The starting design was a nanobody modelled against a UspA domain-containing protein from Nonomuraea. It sat across a target helix, the loop preceding it and a neighbouring patch of strands, using all three complementarity-determining regions (CDRs) and a little of its framework.

Target sequence: MPLLVVGYDRHPAAQSALRTAAELADRLRARLLVLHVVDLEDYPIDPDAADWEAWAERAVSAERASAEALLAAHRLPWSFQVDHGEPGRRLLELAARHDALMIVIGVVRHEWGAHLLTGSVAKQLTRHTDRPVLLVPEQHPL

Starting nanobody: QVQLVESGGGLVQAEGSLRLSCLVSGDIDSYIYMGWYRQAPGKQREFVARIIGTGRINYADSVRGRFTISKDNSKKTLYLQMGSLQPEDTAVYYCRLLWDQAYWGQGTQVTVSS

Co-folded model of the target and the binder:
Amino acid sequence: MPLLVVGYDRHPAAQSALRTAAELADRLRARLLVLHVVDLEDYPIDPDAADWEAWAERAVSAERASAEALLAAHRLPWSFQVDHGEPGRRLLELAARHDALMIVIGVVRHEWGAHLLTGSVAKQLTRHTDRPVLLVPEQHPL
Amino acid sequence: QVQLVESGGGLVQAEGSLRLSCLVSGDIDSYIYMGWYRQAPGKQREFVARIIGTGRINYADSVRGRFTISKDNSKKTLYLQMGSLQPEDTAVYYCRLLWDQAYWGQGTQVTVSS
């Protein structure tokens, strides 16, 4: 069964990417691996704060719940994973580990202008991937 | 699915040492944090120690200098080395991991006799 790896967070571009990946996976009879990458260095809460664990657990739960809600109408097999560090690197590593058919990520339209491969993640993927990368522009919900 | 199994608890005399183990049935090198908590009879569960995904380690003040948290990714095991144990360290110790969601182990009893 083919696998699509999807870079995901609750930002609208990533939500559009997940919806598109789900539609494509349905047509391909593929499964989804939804990867959320946390940047622990740019996380909005101090790791020494007393509430850090509770905040981190709520943040991960919110990302997972959002993905579940978007995929609720689909019957395709999917799973949710979390990692930390550089999103492009983690997507490449995960896709290679599972021999994914492709990697799917969202891109923000206003960054599309003079830099067609904008965004550090899109740039890293297109430079280093050995498999197809699908860039999905932000769009309205279907 | 991730499962956590603690071991290494038991009865020990004051000033003694124990090493707790938590076997993780998933990928241990891909996590937001992992840690140890404990619950003494009649008390709320309290934080003991954690490793954050960046490698940063935090300890509760009550155990700092006596306990050491570590992990061995090849054995998929989280450890808590407990030294200079006192009767107030008596509790059920729980392993916890945040990955795609939060997981708890079933706990292991540590009893420190005076």
């Amino acid at each position: 069964m083919p696998l699509l790896v999807v870079g995901y967070d609750r930002h609208p571009a990533a939500q559009s990417a997940l919806r598109t990946a789900a539609e494509l996976a349905d047509r391909l009879r593929a499964r989804l691996l939804v990867l959320h990458v946390v940047d622990l260095e740019d996380y909005p809460i101090d790791p020494d704060a007393a509430d850090w664990e509770a905040w981190a657990e709520r943040a991960v739960s919110a990302e997972r719940a959002s993905a579940e809600a978007l995929l609720a109408a689909h019957r395709l097999p999917w799973s949710f994973q979390v990692d930390h560090g550089e999103p492009g690197r983690r997507l490449l590593e995960l896709a290679a580990r599972h021999d994914a058919l492709m990697i799917v990520i969202g891109v923000v339209r206003h960054e599309w202008g003079a830099h067609l491969l904008t965004g550090s993640v899109a740039k890293q993927l297109t430079r280093h991937t050995d498999r197809p990368v699908l860039l999905v522009p932000e769009q309205h919900p279907l | 699915q991730v499962q956590l199994v603690e071991s290494g608890g038991g009865l020990v005399q004051a000033e003694g040492s124990l090493r707790l183990s938590c076997l993780v049935s998933g990928d241990i090198d891909s996590y937001i944090y992992m840690g140890w908590y404990r619950q003494a009879p009649g008390k709320q569960r309290e934080f003991v120690a954690r490793i954050i995904g960046t490698g940063r380690i935090n300890y509760a003040d009550s155990v700092r200098g006596r306990f050491t948290i570590s992990k061995d990714n090849s054995k998929k095991t989280l450890y808590l080395q407990m030294g200079s144990l006192q009767p107030e360290d008596t509790a059920v110790y729980y392993c916890r991991l945040l990955w795609d969601q939060a997981y708890w182990g079933q706990g292991t009893q540590v009893t420190v006799s005076s």

Residues are numbered sequentially along each chain, not by an antibody scheme. Every structure and every effect on binding described here came from computation rather than experiment.

The target helix presented Glu53 and Glu57, which formed salt bridges with binder Arg50 and Arg96, while binder Tyr33 and Leu98 lay against the same helix. CDR2 covered the target loop around Pro47 and Asp48. Parts of CDR1 and CDR3 reached the target strand running from Phe80 to His84. Each trial altered the best binder so far, called the incumbent, and was compared with it.

## Trial 1: Arg56 to Ser

Changing Arg56 to Ser in CDR2 appeared to have no real effect on predicted binding. The arginine had rested against target Pro47 and formed a salt bridge with target Asp48. Serine made no consistent contact, and binder Ile52 also lost touch with Pro47. The salt bridge may have been worth little, as often happens when water competes for both charges. The starting design remained the incumbent.

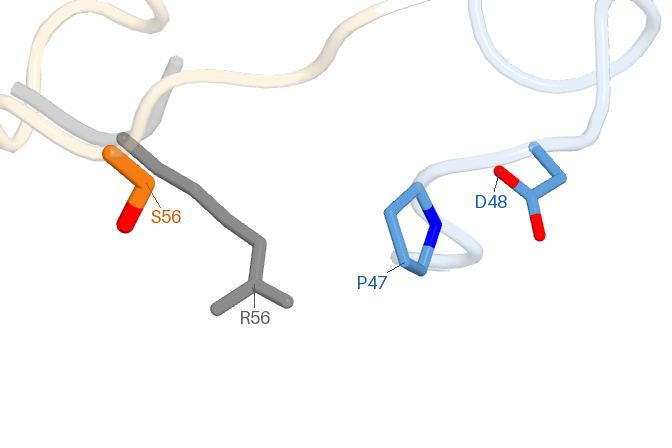
Binder Arg56 to Ser beside target Pro47 and Asp48, with the old side chain in gray, the new one in orange and target residues in blue. Only one of the repeated predictions is pictured each time, with dashes for its possible hydrogen bonds; some don't hold up in repeat predictions, and the text doesn't count them.

## Trial 2: Thr54 to Phe

When Thr54 in CDR2 was changed to Phe, predicted binding went down. Threonine had touched target Leu40, whereas phenylalanine lay against target His84, and the hydrogen bond from the backbone of binder Gly53 to His84 disappeared. The larger ring found a new partner, but apparently not one worth the contacts given up. The substitution was dropped.

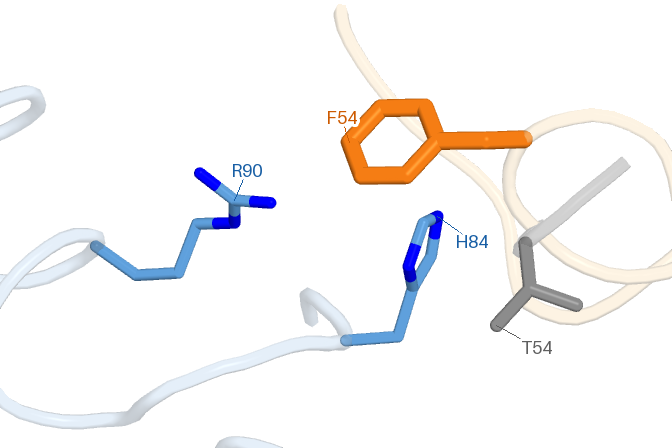
Binder Thr54 to Phe near target His84 and Arg90, with the old binder superimposed on the new pose.

## Trial 3: Tyr33 to Arg

Following the change of Tyr33 to Arg in CDR1, the binder was predicted to bind much more weakly. Tyrosine had packed against target Trp52, Glu53 and Glu57 and hydrogen-bonded to Glu57. The variant could not be placed reliably on the target. Arginine might seem suited to an acidic helix, but its charge probably could not replace a flat ring offering both packing and a hydroxyl. Tyr33 stayed.

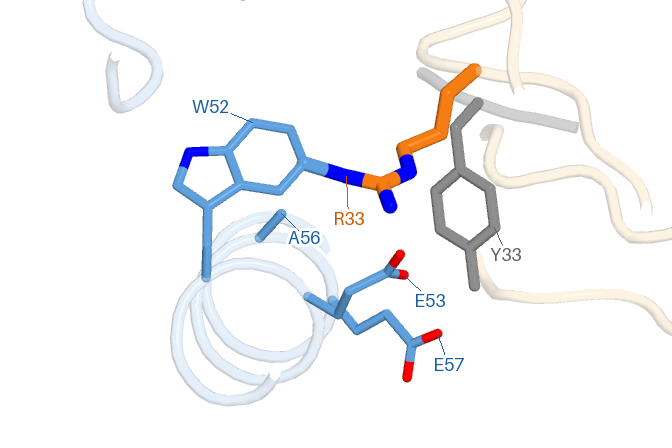
Binder Tyr33 to Arg with target Trp52, Glu53, Ala56 and Glu57.

## Trial 4: Asp100 to Pro

The outcome of changing Asp100 to Pro in CDR3 was a large loss of predicted binding. Aspartate had leaned on target Phe80, and the proline variant gave no dependable model of the complex. Proline removes the charge and the backbone NH while restricting the loop's shape, and any of these could have mattered. The incumbent stood.

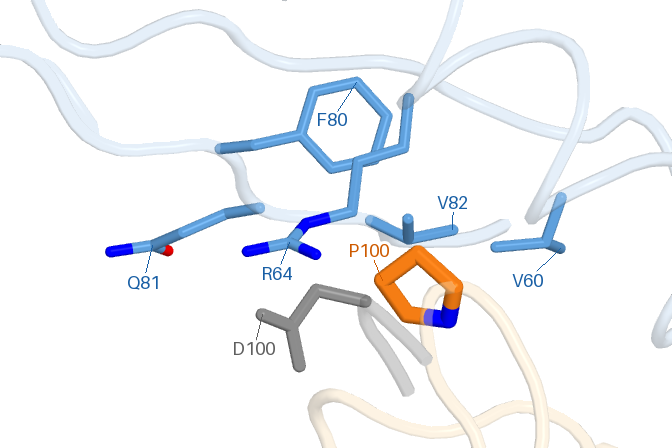
Binder Asp100 to Pro, overlaid on the earlier pose, near target Val60, Arg64, Phe80 and Val82.

## Trial 5: Leu98 to Arg

Changing Leu98 to Arg in CDR3 appeared to impair predicted binding severely. Leucine had covered target Ala56, Glu57 and Val60, while the variant's position was too uncertain to assign contacts. Alanine, valine and the carbon stem of glutamate make a largely nonpolar surface, where burying a long, charged side chain would probably be costly. Leu98 was retained.

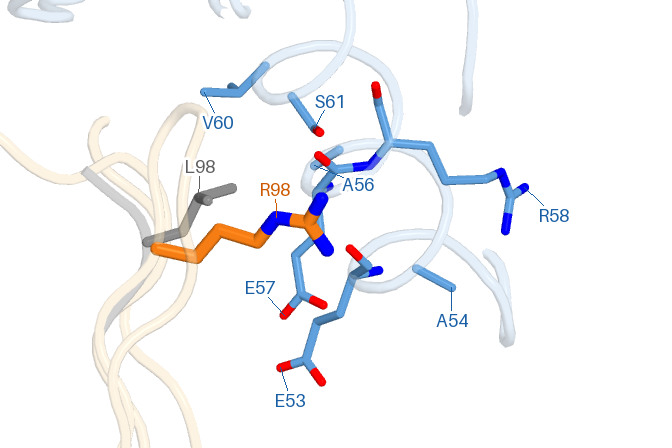
Binder Leu98 to Arg, overlaid on the earlier pose, against target residues including Ala56, Glu57 and Val60.

## Trial 6: Ser30 to Asn, Ile52 to Pro and Leu98 to Phe

When Ser30 to Asn, Ile52 to Pro and Leu98 to Phe were made together, one in each CDR, predicted binding fell. Binder Ser30 had hydrogen-bonded to target Asp83, Ile52 had fitted against target Pro47 and Trp52, and Leu98 had covered the helix. No trustworthy arrangement emerged for the variant. Proline may have distorted CDR2, or phenylalanine crowded the helix, but the effects could not be separated. None was kept.

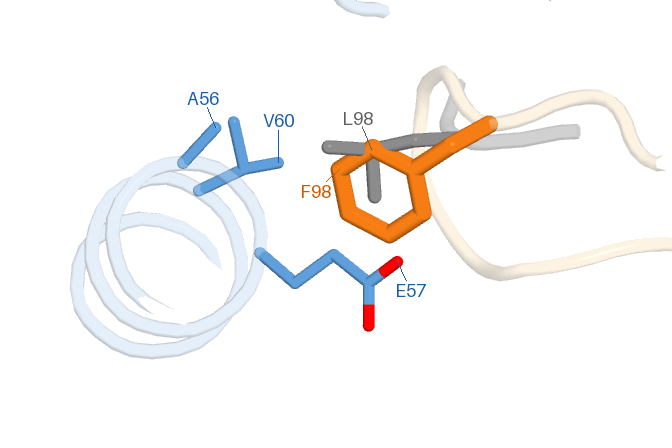
Binder Leu98 to Phe with target Ala56, Glu57 and Val60.

## Trial 7: Leu98 to Thr

Following the change of Leu98 to Thr, the binder was expected to bind far more weakly. Leucine's packing with target Ala56, Glu57 and Val60 gave way to an unresolved binding mode. Threonine is shorter and more polar. Taken with the arginine result, this suggested that the patch needed a nonpolar side chain with leucine's reach. The incumbent was unchanged.

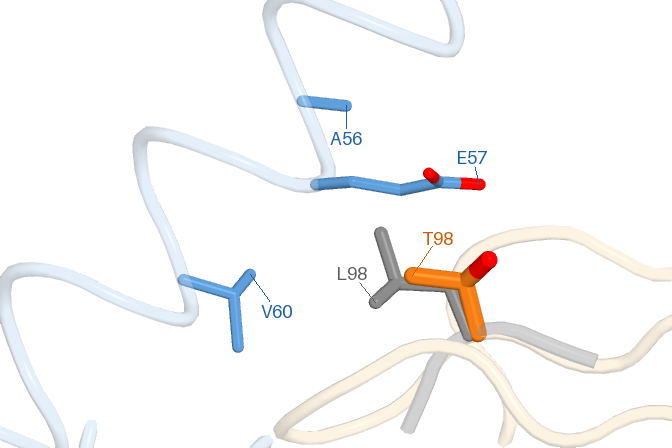
Binder Leu98 to Thr, overlaid on the earlier pose, beside target Ala56, Glu57 and Val60.

## Trial 8: Tyr33 to Trp, Arg50 to Ile and Asn58 to Asp

The outcome of combining Tyr33 to Trp in CDR1 with Arg50 to Ile and Asn58 to Asp in CDR2 was a loss of predicted binding. Tyr33 had lain on the helix, Arg50 had engaged target Glu53 and the backbone of target Pro47, and Asn58 had hydrogen-bonded to target Asp48. The variant had no convincing placement and was discarded. Removing a positive charge and adding a negative one plausibly suited this acidic surface poorly, although the bulk of tryptophan could also have contributed.

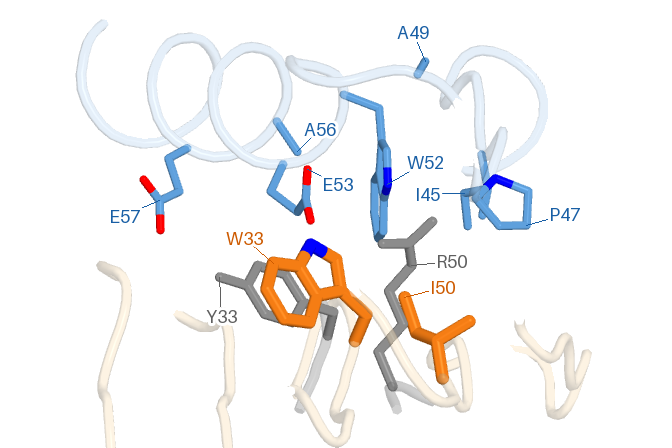
Binder Tyr33 to Trp and Arg50 to Ile among target residues including Pro47, Trp52, Glu53 and Glu57.

## Trial 9: Arg50 to Ile, Arg96 to Asn and Gln101 to Tyr

Arg50 to Ile in CDR2, with Arg96 to Asn and Gln101 to Tyr in CDR3, appeared to impair modelled binding greatly. The arginines had paired with target Glu53 and Glu57, whereas Gln101 had no lasting contact. The new complex was too uncertain to interpret. Leaving those glutamates without their positive partners was a likely cause, though neither arginine was tested alone. The set was rejected.

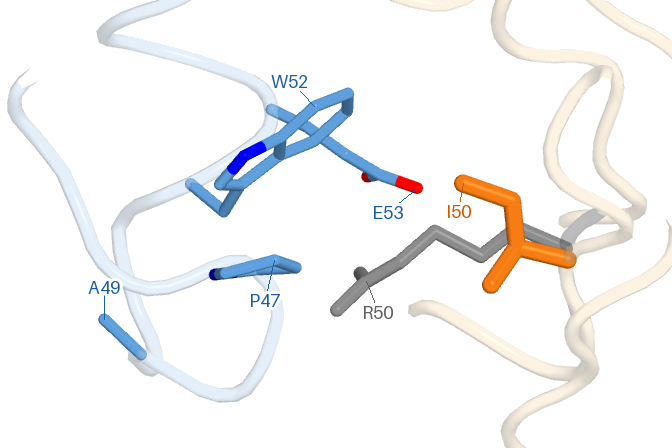
Binder Arg50 to Ile, overlaid on the earlier pose, with target Pro47, Ala49, Trp52 and Glu53.

## Trial 10: Trp99 to Ser

When Trp99 in CDR3 was changed to Ser, predicted binding went up. Tryptophan had pressed against target Val82 and hydrogen-bonded to its backbone, while serine only grazed target Val60 and Val82. These contacts did not explain the gain. One possibility is that the bulky ring had kept the rest of CDR3 from settling comfortably. The Ser99 design became the incumbent.

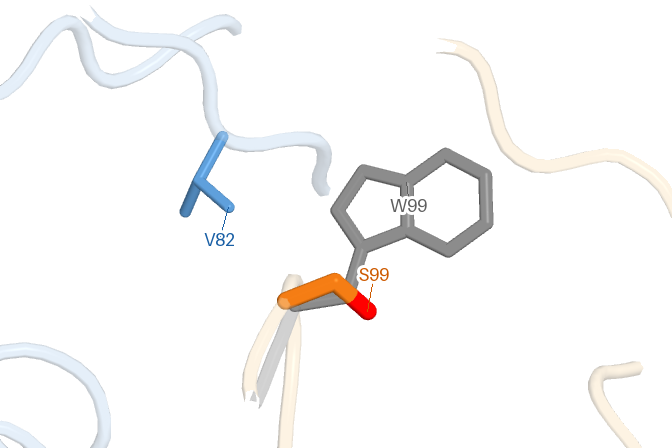
Binder Trp99 to Ser beside target Val82.

## Trial 11: Asp29 to Ser, Tyr31 to Phe and Arg56 to His

Following Asp29 to Ser and Tyr31 to Phe in CDR1, together with Arg56 to His in CDR2, the binder was predicted to bind more strongly. In the incumbent, Asp29 had formed a salt bridge with target Arg97, but serine found no regular partner. Binder residue 31 brushed target His84 both before and after. His56 preserved the packing against target Pro47 and replaced the salt bridge to target Asp48 with a hydrogen bond. The contacts offered no clear reason for the gain, and no single substitution could be credited. All three were carried forward.

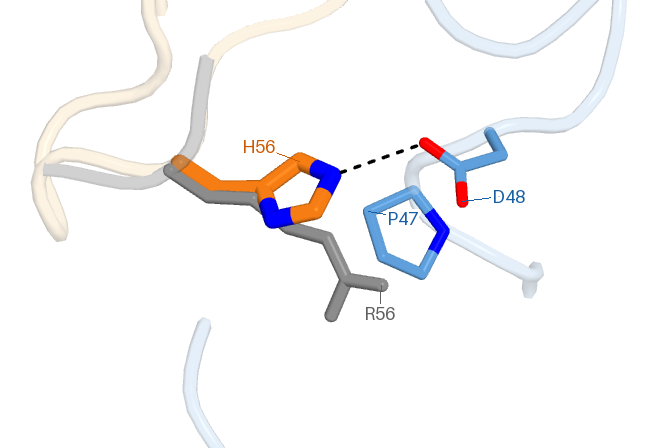
Binder Arg56 to His with target Pro47 and Asp48.

## Trial 12: Asp100 to Arg

The outcome of changing Asp100 to Arg was a steep loss of predicted binding. In this incumbent, the aspartate formed a salt bridge with target Arg64 as well as touching target Phe80. The variant adopted no well-defined position. Reversing the charge presumably turned attraction to Arg64 into repulsion, a reminder that a mostly acidic site can have a basic corner. Asp100 stayed.

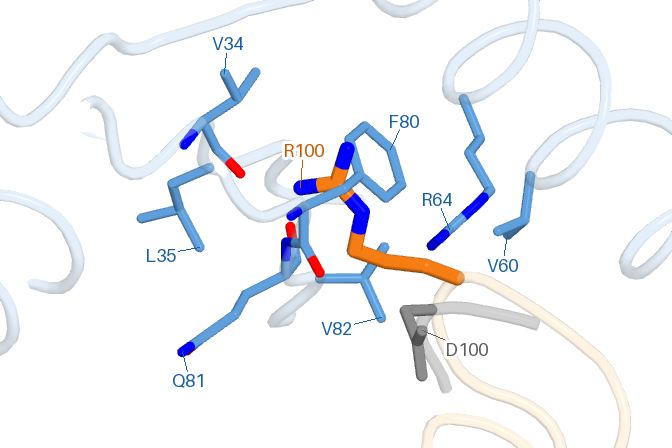
Binder Asp100 to Arg, overlaid on the earlier pose, near target Val60, Arg64, Phe80 and Val82.

## Trial 13: Ile52 to Val

Changing Ile52 to Val in CDR2 appeared to impair computed binding. Isoleucine had spanned target Leu40, Pro47 and Trp52, and valine, one carbon smaller, no longer reached Pro47. Binder Tyr33 also lost its packing with target Glu57, and binder Arg50 its hydrogen bond to the Pro47 backbone. A small gap in this nonpolar cluster seemed enough to loosen neighbouring contacts. Isoleucine was retained.

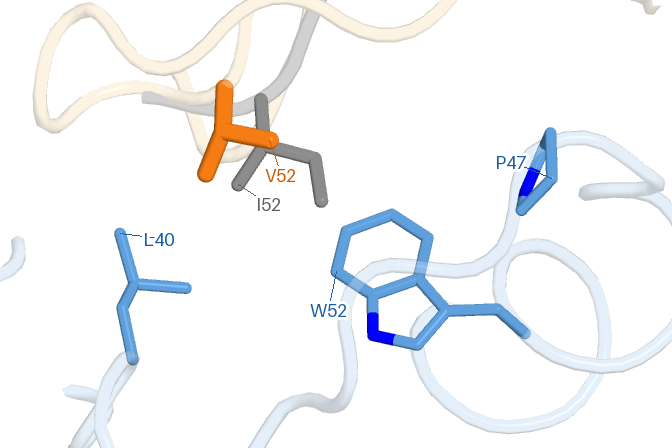
Binder Ile52 to Val with target Leu40, Pro47 and Trp52.

## Trial 14: Ala102 to Asp

When Ala102 in CDR3 was changed to Asp, predicted binding dropped sharply. Alanine had sat against target Glu57, so aspartate brought two negative charges close together, and their repulsion was the probable cause. Elsewhere, binder Arg96 gained a salt bridge with target Glu53 and binder Gln101 met target Arg64, while binder Tyr33 and Ile52 lost packing with target Glu57 and Leu40, respectively. The added contacts evidently did not compensate, and the incumbent stood.

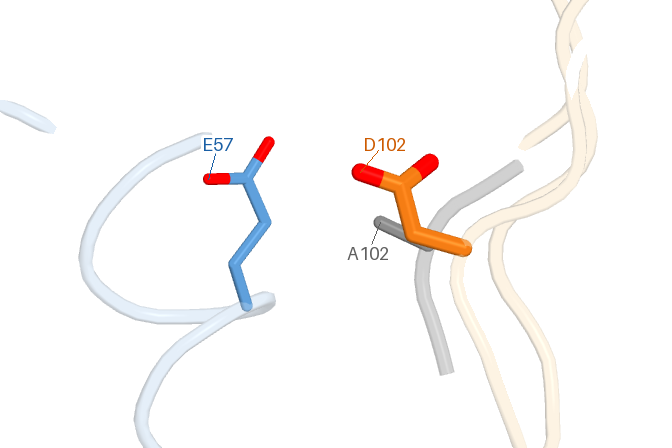
Binder Ala102 to Asp beside target Glu57.

## Trial 15: Asp100 to Phe

Following the change of Asp100 to Phe, the binder was predicted to bind much more weakly. Phenylalanine still lay against target Phe80, but a hydrogen bond from its backbone replaced the salt bridge to target Arg64. Binder Ile52 also parted from target Leu40. Proline, arginine and phenylalanine had all fared badly here, which suggested that the small, acidic side chain itself mattered. Aspartate was again kept.

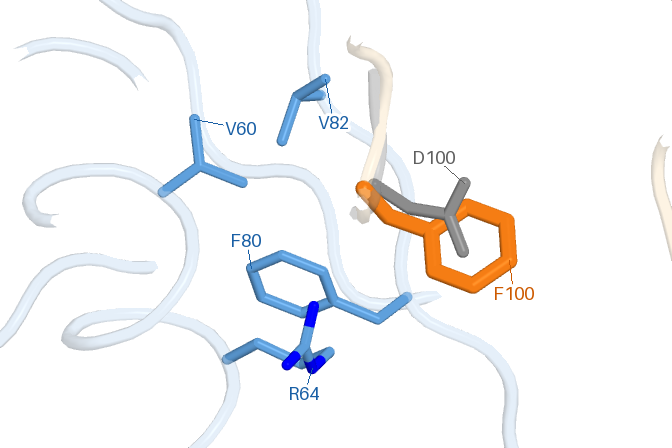
Binder Asp100 to Phe with target Val60, Arg64, Phe80 and Val82.

## Trial 16: Asn58 to Ser

The outcome of changing Asn58 to Ser in CDR2 was a gain in predicted binding. In the incumbent, asparagine had simply rested against target Asp48. Serine hydrogen-bonded to both Asp48 and the backbone of target Pro47, probably because its shorter side chain placed a hydroxyl at a suitable distance from the loop. This variant became the incumbent.

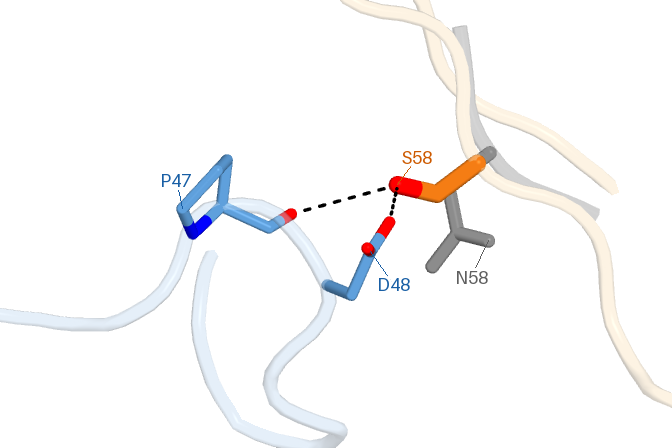
Binder Asn58 to Ser with target Pro47 and Asp48.

## The resulting design and the target's preferences

The best design overall carried Asp29 to Ser, Tyr31 to Phe, Arg56 to His, Asn58 to Ser and Trp99 to Ser. It was predicted to bind far better than the starting nanobody, and its interface was modelled with confidence.

Final sequence: QVQLVESGGGLVQAEGSLRLSCLVSGDISSFIYMGWYRQAPGKQREFVARIIGTGHISYADSVRGRFTISKDNSKKTLYLQMGSLQPEDTAVYYCRLLSDQAYWGQGTQVTVSS

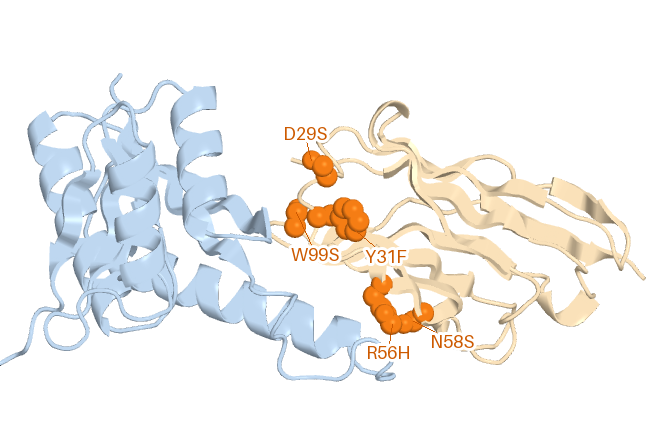
The whole final complex, with the target in pale blue, the binder in pale orange and side chains that differ from the start as orange spheres.

Along the target helix, the predictions favored close packing and locally matched charges. Binder Tyr33 supplied a ring and hydroxyl for target Trp52, Glu53 and Glu57, and binder Leu98 supplied nonpolar cover for target Ala56 and Val60. Positive side chains at binder positions 50 and 96 met the glutamates, although the evidence for keeping them came only from combined substitutions. Binder position 100 was best served by aspartate facing target Arg64, and position 102 by small, uncharged alanine beside Glu57.

At the target loop, the predictions favored the full length of isoleucine at binder position 52 and a short hydrogen-bonding serine at 58. Binder position 56 was more tolerant, and at 99, beside the strand, serine was preferred to tryptophan despite making less contact. The binder changes they disfavored were arginine at 33, a shortened side chain at 52, a bulky ring at 54, charged or polar residues at 98, loss of the aspartate at 100 and a negative charge at 102.